# Designing a minibinder for a bacterial DUF1801 protein

The binder covers a surface of strands and loops on a bacterial DUF1801 domain-containing protein, where aromatic and aliphatic side chains lie among lysines and arginines. It is a 93-residue minibinder that meets this surface with its first two helices and the loop between them.

Target sequence: MATTRTRTSSRTKVTSGRSRRSGAPGDVDALLASLAHSQLDAIRRIRELVLGAHPNVVEEIKWNAPSFAVGEHFATFHLRGKQGVVLVMHFGAKKRAGAKRPAIADPTKLLEWLADDRATIRFVDLADVEAKRKAFVAVVRSWIAATMDVR

Starting binder: MTVRDVAGSIEFAAVFILNGAPPSDLVEILEDLEEEVRELLAEGLENEEERKRELRRKLREIYRLAEEQMRASGNEGYRRVLRKIEEIIRLLQ

Folding the sequences together gives this model.
């Protein structure tokens, strides 16, 4: 949120606001409702975990899906898989020149690497999200740190 | 730039085509992919004809996905996406 307050922490009060993201507050929820995805509860939980991983994470619709950014977008849902839920981890649409695979701590091997700067994480359902929760949050935090260290 | 890097970028594009991303966003992704292909070719490839065939096959697959999205959405802007994919395929002839 740009300049408006927050104290929402803040107790109350402040309301409501004026939060604007690219995508109004309900846009992601409206998109998900329109999809009739069989794993909406898992998707909602993944969103919670990613948003909670770092205070600077914002969510908006990008590439016709929920996507997460810390300045640059770093994670985006793949919504058209036939089973389960897939989250694409990346460093924005454009591959960075000369980029090497970042050092992402991933001891349980959640990441399936497509290229040096792009990987996917797959979940079967909500129970699978909960089973992988700690490892997933650790991977997300590591990816966010790599995103923020570049430039 | 390696063949694996380019193949991964094609798979990345496929995800967003399947999501039904706006054509202008897809063209941006494909322009970056085109640059990767030019870099790959400038460096030279071992087994060049085999590698080019592999990449063309993947590109034809995402062409079909984009055709399906155009048909499903009625969004004629996908013609720009299709033209860009064809341009990249031609680089690999």
């Amino acid at each position: 949120m740009a300049t408006t307050r927050t104290r929402t922490s803040s107790r109350t009060k402040v309301t409501s606001g004026r939060s604007r993201r690219s995508g109004a507050p309900g846009d992601v929820d409206a998109l998900l409702a329109s999809l009739a995805h069989s794993q909406l509860d898992a998707i909602r939980r993944i969103r919670e975990l990613v948003l909670g991983a770092h205070p600077n994470v914002v969510e908006e619709i990008k590439w016709n899906a929920p996507s997460f950014a810390v300045g640059e977008h770093f994670a985006t849902f793949h919504l058209r898989g036939k089973q389960g839920v897939v989250l694409v981890m990346h460093f924005g649409a454009k591959k960075r020149a000369g980029a090497k695979r970042p050092a992402i701590a991933d001891p349980t091997k959640l990441l399936e690497w497509l290229a040096d700067d792009r990987a996917t994480i797959r979940f079967v359902d909500l129970a699978d999200v909960e089973a992988k929760r700690k490892a997933f949050v650790a991977v997300v935090r590591s990816w966010i740190a790599a995103t923020m260290d570049v430039r | 730039m390696t063949v694996r890097d380019v193949a991964g970028s094609i798979e990345f594009a496929a995800v967003f085509i399947l999501n039904g991303a706006p054509p202008s966003d897809l063209v941006e992704i494909l322009e970056d992919l085109e640059e990767e292909v030019r870099e790959l070719l400038a460096e030279g490839l071992e087994n060049e004809e085999e590698r080019k065939r592999e990449l063309r096959r993947k590109l034809r697959e995402i062409y079909r996905l984009a055709e399906e999205q155009m048909r499903a959405s009625g969004n004629e802007g996908y013609r720009r996406v299709l033209r860009k994919i064809e341009e990249i395929i031609r680089l690999l002839q």

Every structure and every effect on binding described here comes from computation, not experiment. Each candidate carries one mutation in the current lead, the best binder so far, beginning with the starting design.

## 1. F16V

Q: How does the F16V candidate, altered in helix 1, bind compared with the current lead?

A: It is predicted to bind far more weakly. Binder F16 rests against target W63 and T76, whereas the valine candidate cannot be placed reliably. Valine probably lacks the reach to fill the ring's space.

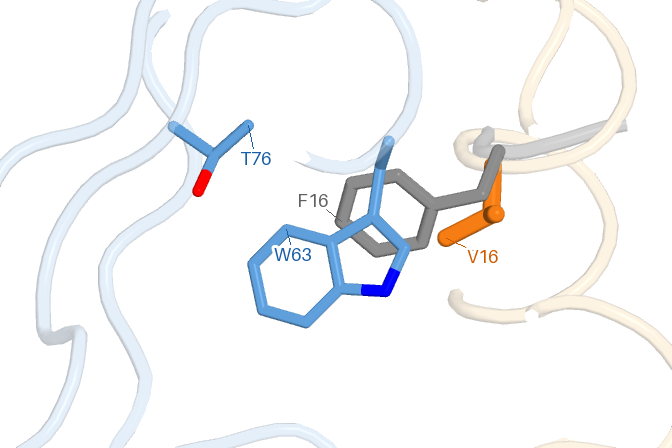
F16V laid onto the earlier pose, with the old side chain gray, the new one orange, and target W63 and T76 blue. Here and below, any dashes link polar atoms that lie close in one sampled model; the text goes by what most predictions agree on, which may be fewer bonds.

## 2. A21E

Q: What is the binding outcome of A21E, in the loop between the helices?

A: Severely impaired binding is predicted. Binder A21 sits against target W63, and glutamate leaves no dependable pose. A long, charged side chain may not fit beside that ring.

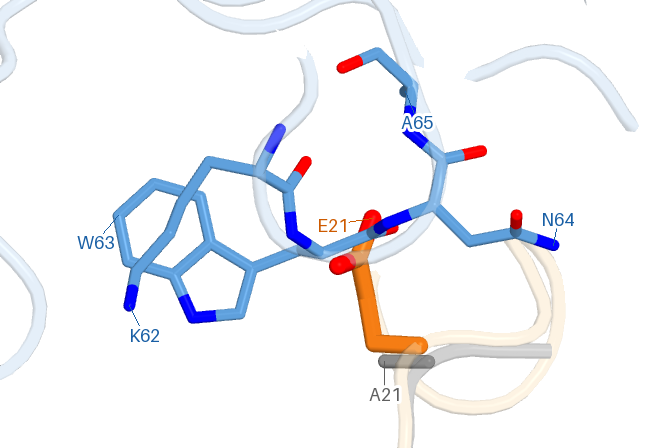
A21E laid onto the earlier pose, with target K62, W63, N64 and A65.

## 3. N19L

Q: What does N19L, at the end of helix 1, do to affinity?

A: It sharply reduces predicted affinity. Binder N19 hydrogen-bonds to the backbone of target F77 and L79, while its own backbone bonds to target N64. Leucine's side chain cannot form hydrogen bonds, which may be why this candidate's placement is uncertain.

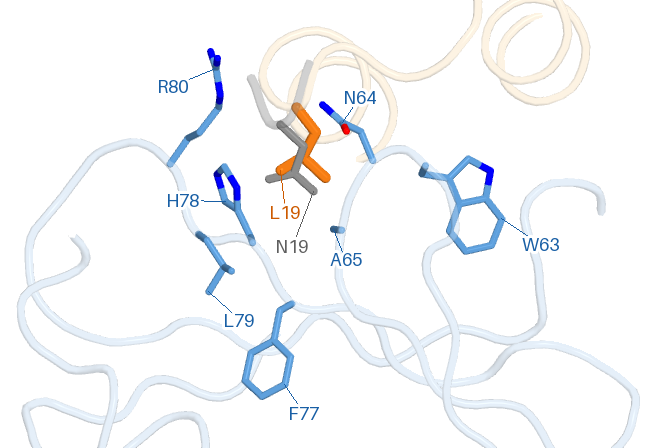
N19L among target residues including N64, F77, H78 and L79.

## 4. I29L

Q: How does binding compare with the current lead after I29L, in helix 2?

A: It is modelled as weaker. Binder I29 touches target A93, and leucine keeps that contact while adding target W63. Binder R4 and D5 also gain salt bridges to target D116 and K95, respectively. These gains do not explain the decline.

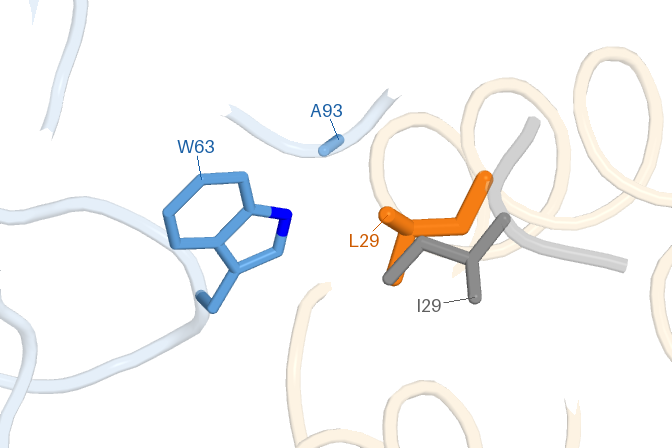
I29L beside target W63 and A93.

## 5. N19Y

Q: What binding outcome follows from N19Y?

A: Predicted binding is greatly impaired. The hydrogen-bonded arrangement around binder N19 gives way to an uncertain pose. Tyrosine has a polar tip, but like leucine it lacks the compact amide that seems to match the target's backbone here.

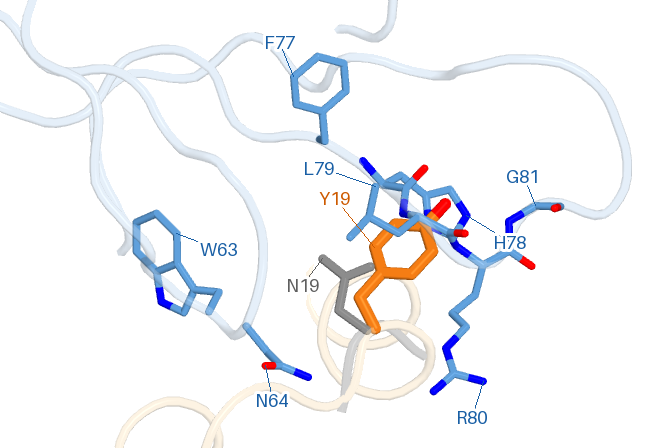
N19Y laid onto the earlier pose, near target W63, N64 and F77 through G81.

## 6. D25M

Q: What happens to affinity with D25M, in helix 2?

A: Computed affinity falls. Both aspartate and methionine lie against target W63, so the contacts offer no clear reason. Extra hydrophobicity alone apparently does not help here.

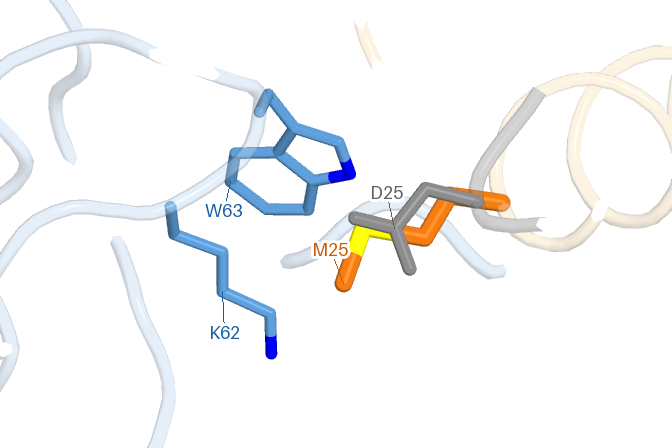
D25M beside target K62 and W63.

## 7. E11I

Q: How does the E11I candidate, altered in helix 1, compare with the current lead?

A: It is predicted to bind more tightly and becomes the current lead. Binder E11 only grazes target L114, whereas isoleucine settles against it, and binder N19 gains a hydrogen bond to target H78. A nonpolar side chain is plausibly a better neighbour for leucine than a carboxylate is.

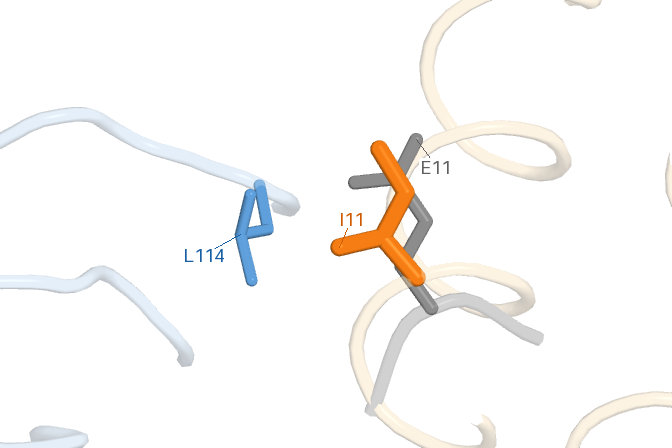
E11I beside target L114.

## 8. G8Q

Q: How does binding fare with G8Q, a helical turn earlier?

A: It is badly impaired in the prediction. Binder G8 hardly reaches target L114. Glutamine makes fuller contact, and a like-charge approach between binder D5 and target D116 disappears. Both changes look favourable, so the contacts leave this result unexplained.

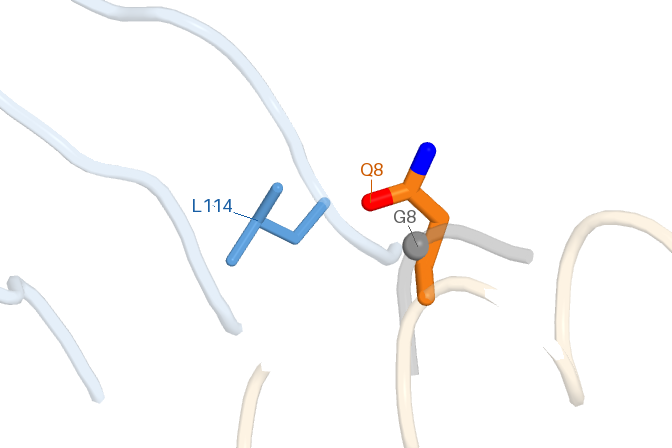
G8Q beside target L114.

## 9. D25E

Q: What does D25E do to affinity?

A: It raises predicted affinity and joins E11I in the current lead. Glutamate keeps aspartate's contact with target W63, hydrogen-bonds to that residue's backbone and reaches target K62. Its extra methylene probably supplies reach while preserving the carboxylate that methionine lacks. Elsewhere, binder I29 meets target W63, and target R118 gains a hydrogen bond with binder S9 and a salt bridge with binder D32.

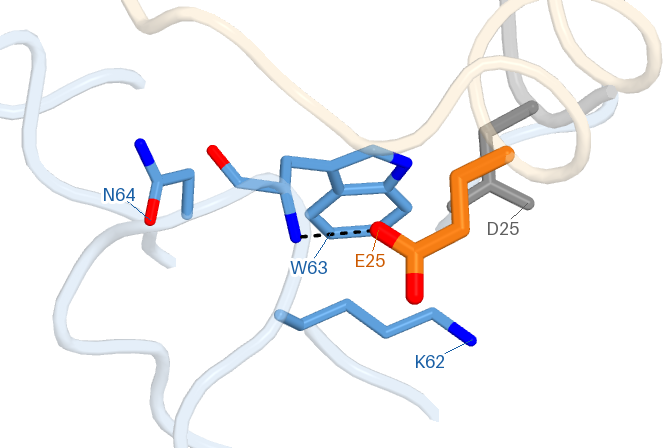
D25E with target K62, W63 and N64.

## 10. I29L

Q: With E11I and D25E in place, how does an I29L candidate compare with the current lead?

A: It is expected to bind much more weakly. Binder I29 now spans target W63 and A93, but leucine holds only W63. Binder E25 loses target K62, and hydrogen bonds from binder S9 to target R118 and from binder D32 to the target K95 backbone vanish. Since the two side chains are isomers, branching appears to matter.

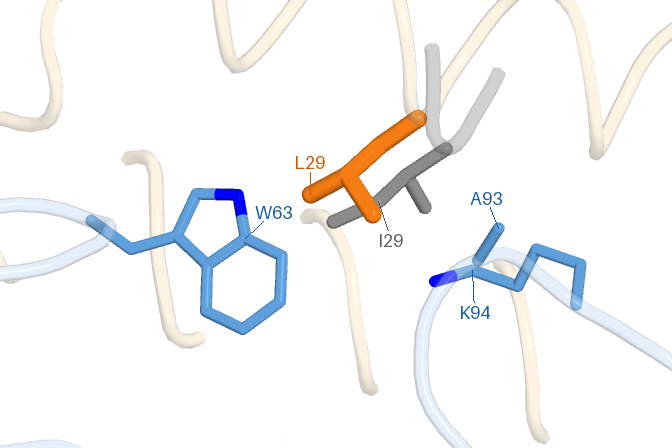
I29L with target W63, A93 and K94.

## 11. A21I

Q: What is the outcome for binding with A21I?

A: Modelled binding is severely impaired. Alanine tucks against target W63, but no convincing complex emerges with isoleucine. Because isoleucine is uncharged, this suggests that bulk, which it shares with glutamate, is the difficulty.

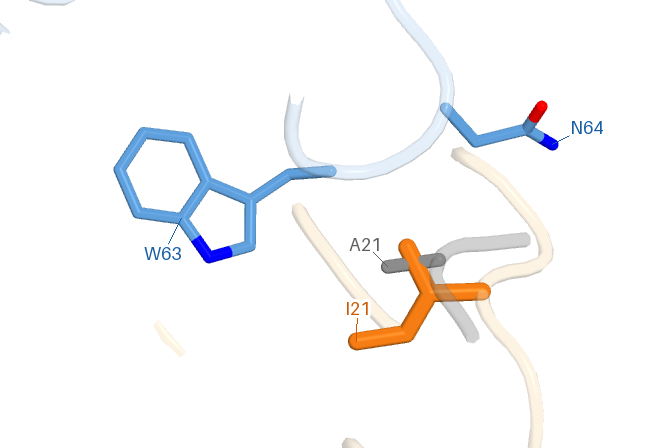
A21I beside target W63 and N64.

## 12. A21T

Q: How does A21T affect affinity?

A: It greatly lowers computed affinity. Threonine retains alanine's contact with target W63 and adds a hydrogen bond to its backbone, but binder E25 loses touch with target K62. Even modest growth here may displace neighbouring residues.

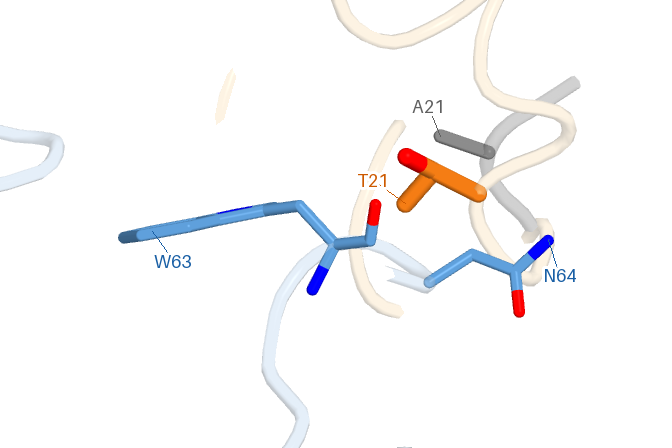
A21T beside target W63 and N64.

## 13. A21W

Q: How does the A21W candidate bind relative to the current lead?

A: Far more weakly, according to the prediction. Alanine's fit against target W63 is replaced by a pose too uncertain to interpret. Together with glutamate, isoleucine and threonine, tryptophan points to a tight size limit.

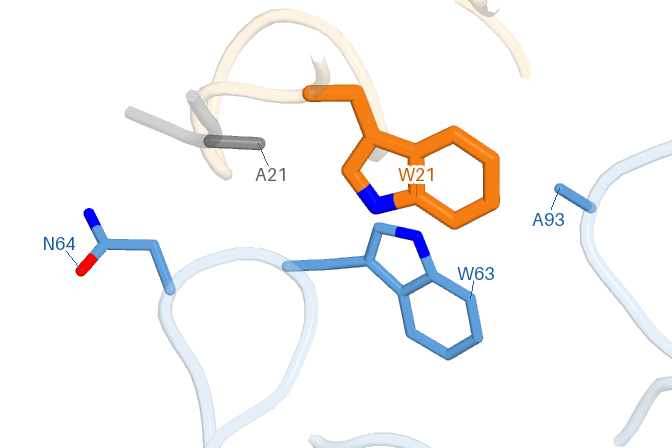
A21W with target W63, N64 and A93.

## 14. I29A

Q: What binding outcome does I29A give?

A: Strongly impaired binding is predicted. Isoleucine touches target W63 and A93, whereas alanine makes no lasting contact. Binder F16 also loses target T76, and binder S9 and N19 lose hydrogen bonds to target R118 and H78, respectively. A new bond from binder E36 to the target K95 backbone apparently cannot offset the looser packing.

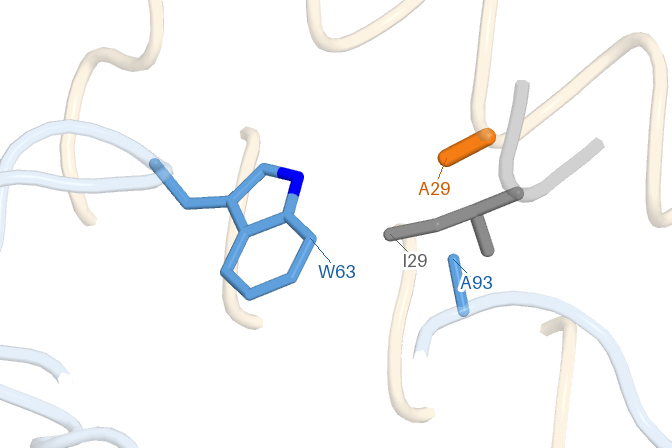
I29A beside target W63 and A93.

## 15. F16W

Q: What does F16W do to affinity?

A: It reduces expected affinity. Either ring contacts target W63, T76 and V88. With tryptophan, binder E35 gains a salt bridge to target K94, but binder D32 loses its hold on target K95 and R118. The larger ring may shift how helix 2 sits.

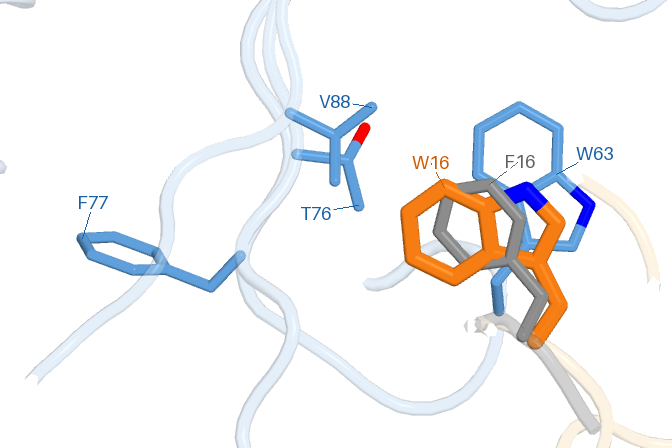
F16W with target W63, T76, F77 and V88.

## 16. G20S

Q: How does the G20S candidate, altered in the loop, compare with the current lead?

A: It is predicted to bind far more weakly. Glycine and serine both merely brush target N64, although binder S9 loses its hydrogen bond to target R118. The local contacts explain little, but the turn may need backbone angles that glycine adopts most easily.

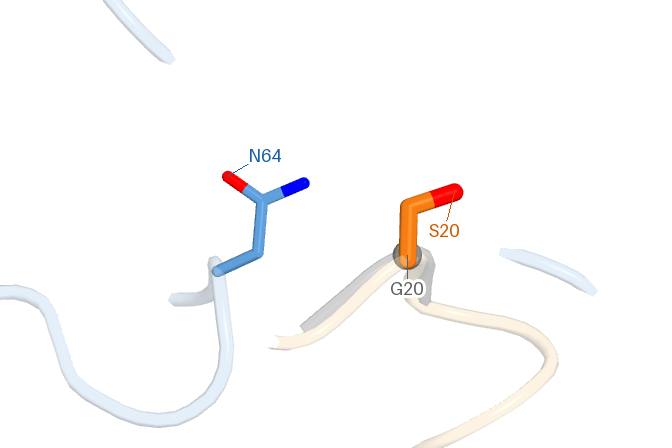
G20S beside target N64.

## 17. D32A

Q: What is the binding outcome of D32A, in helix 2?

A: Predicted binding improves, and D32A joins the current lead. Alanine keeps aspartate's contact with target K94 but gives up packing and a backbone hydrogen bond at target K95, along with the salt bridge to target R118. Binder S9 also loses its bond to R118. These losses do not explain the gain, though removing water from aspartate may cost more than its bonds repay.

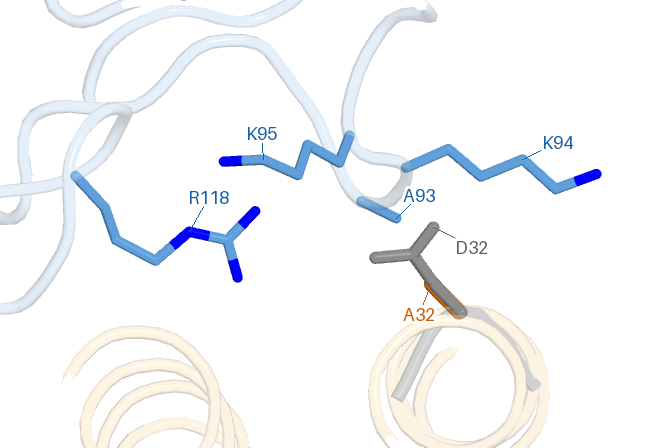
D32A with target A93, K94, K95 and R118.

## 18. G8M

Q: What happens to affinity with G8M?

A: Modelled affinity drops steeply. Methionine presses against target L114, which glycine only skims. Binder D5 trades a hydrogen bond to the target D116 backbone for a salt bridge with target K95, binder M1 loses K95, and binder S9 regains target R118. As glutamine also fares poorly, a long side chain here may push helix 1 out of position.

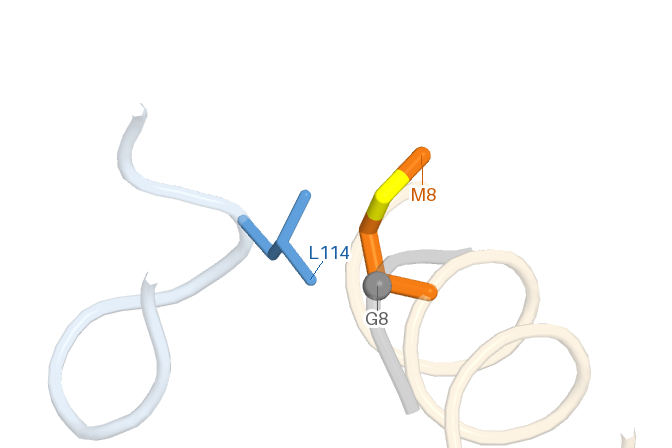
G8M beside target L114.

## The final design

The best design carries E11I, D25E and D32A. It is predicted to bind far better than the starting binder, and its interface is modelled with confidence.

Final binder: MTVRDVAGSIIFAAVFILNGAPPSELVEILEALEEEVRELLAEGLENEEERKRELRRKLREIYRLAEEQMRASGNEGYRRVLRKIEEIIRLLQ

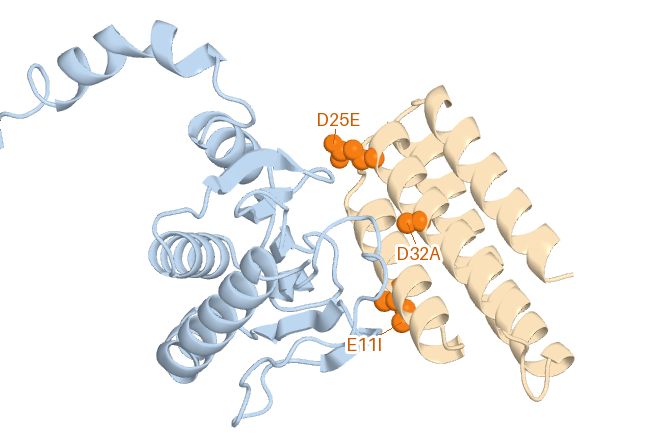
The final complex, with the target pale blue, the binder pale orange, and the side chains changed by E11I, D25E and D32A as orange spheres.

## What this target wants from a binder

Along helix 1, the predictions favour a hydrophobic face. Binder I11 meets target L114, binder F12 covers target V88, H90 and R118, and binder V15 and L18 lie against target H78. Binder position 16, facing target W63, T76 and V88, does best with phenylalanine among the residues tried. Binder N19 completes this face with an amide that hydrogen-bonds to the target's backbone and H78.

Around target W63, the predictions favour a compact binder loop with G20 and A21, followed by the long acidic side chain of E25 and the branched shape of I29. At binder position 32, beside target K94, they prefer alanine to aspartate.

They argue against long side chains at binder position 8, enlarging positions 20 or 21, resizing F16, replacing the N19 amide, methionine at 25, and shortening or rebranching I29. Added contacts alone are a poor guide, since predicted binding can fall as a hydrogen bond appears and rise as a salt bridge is lost.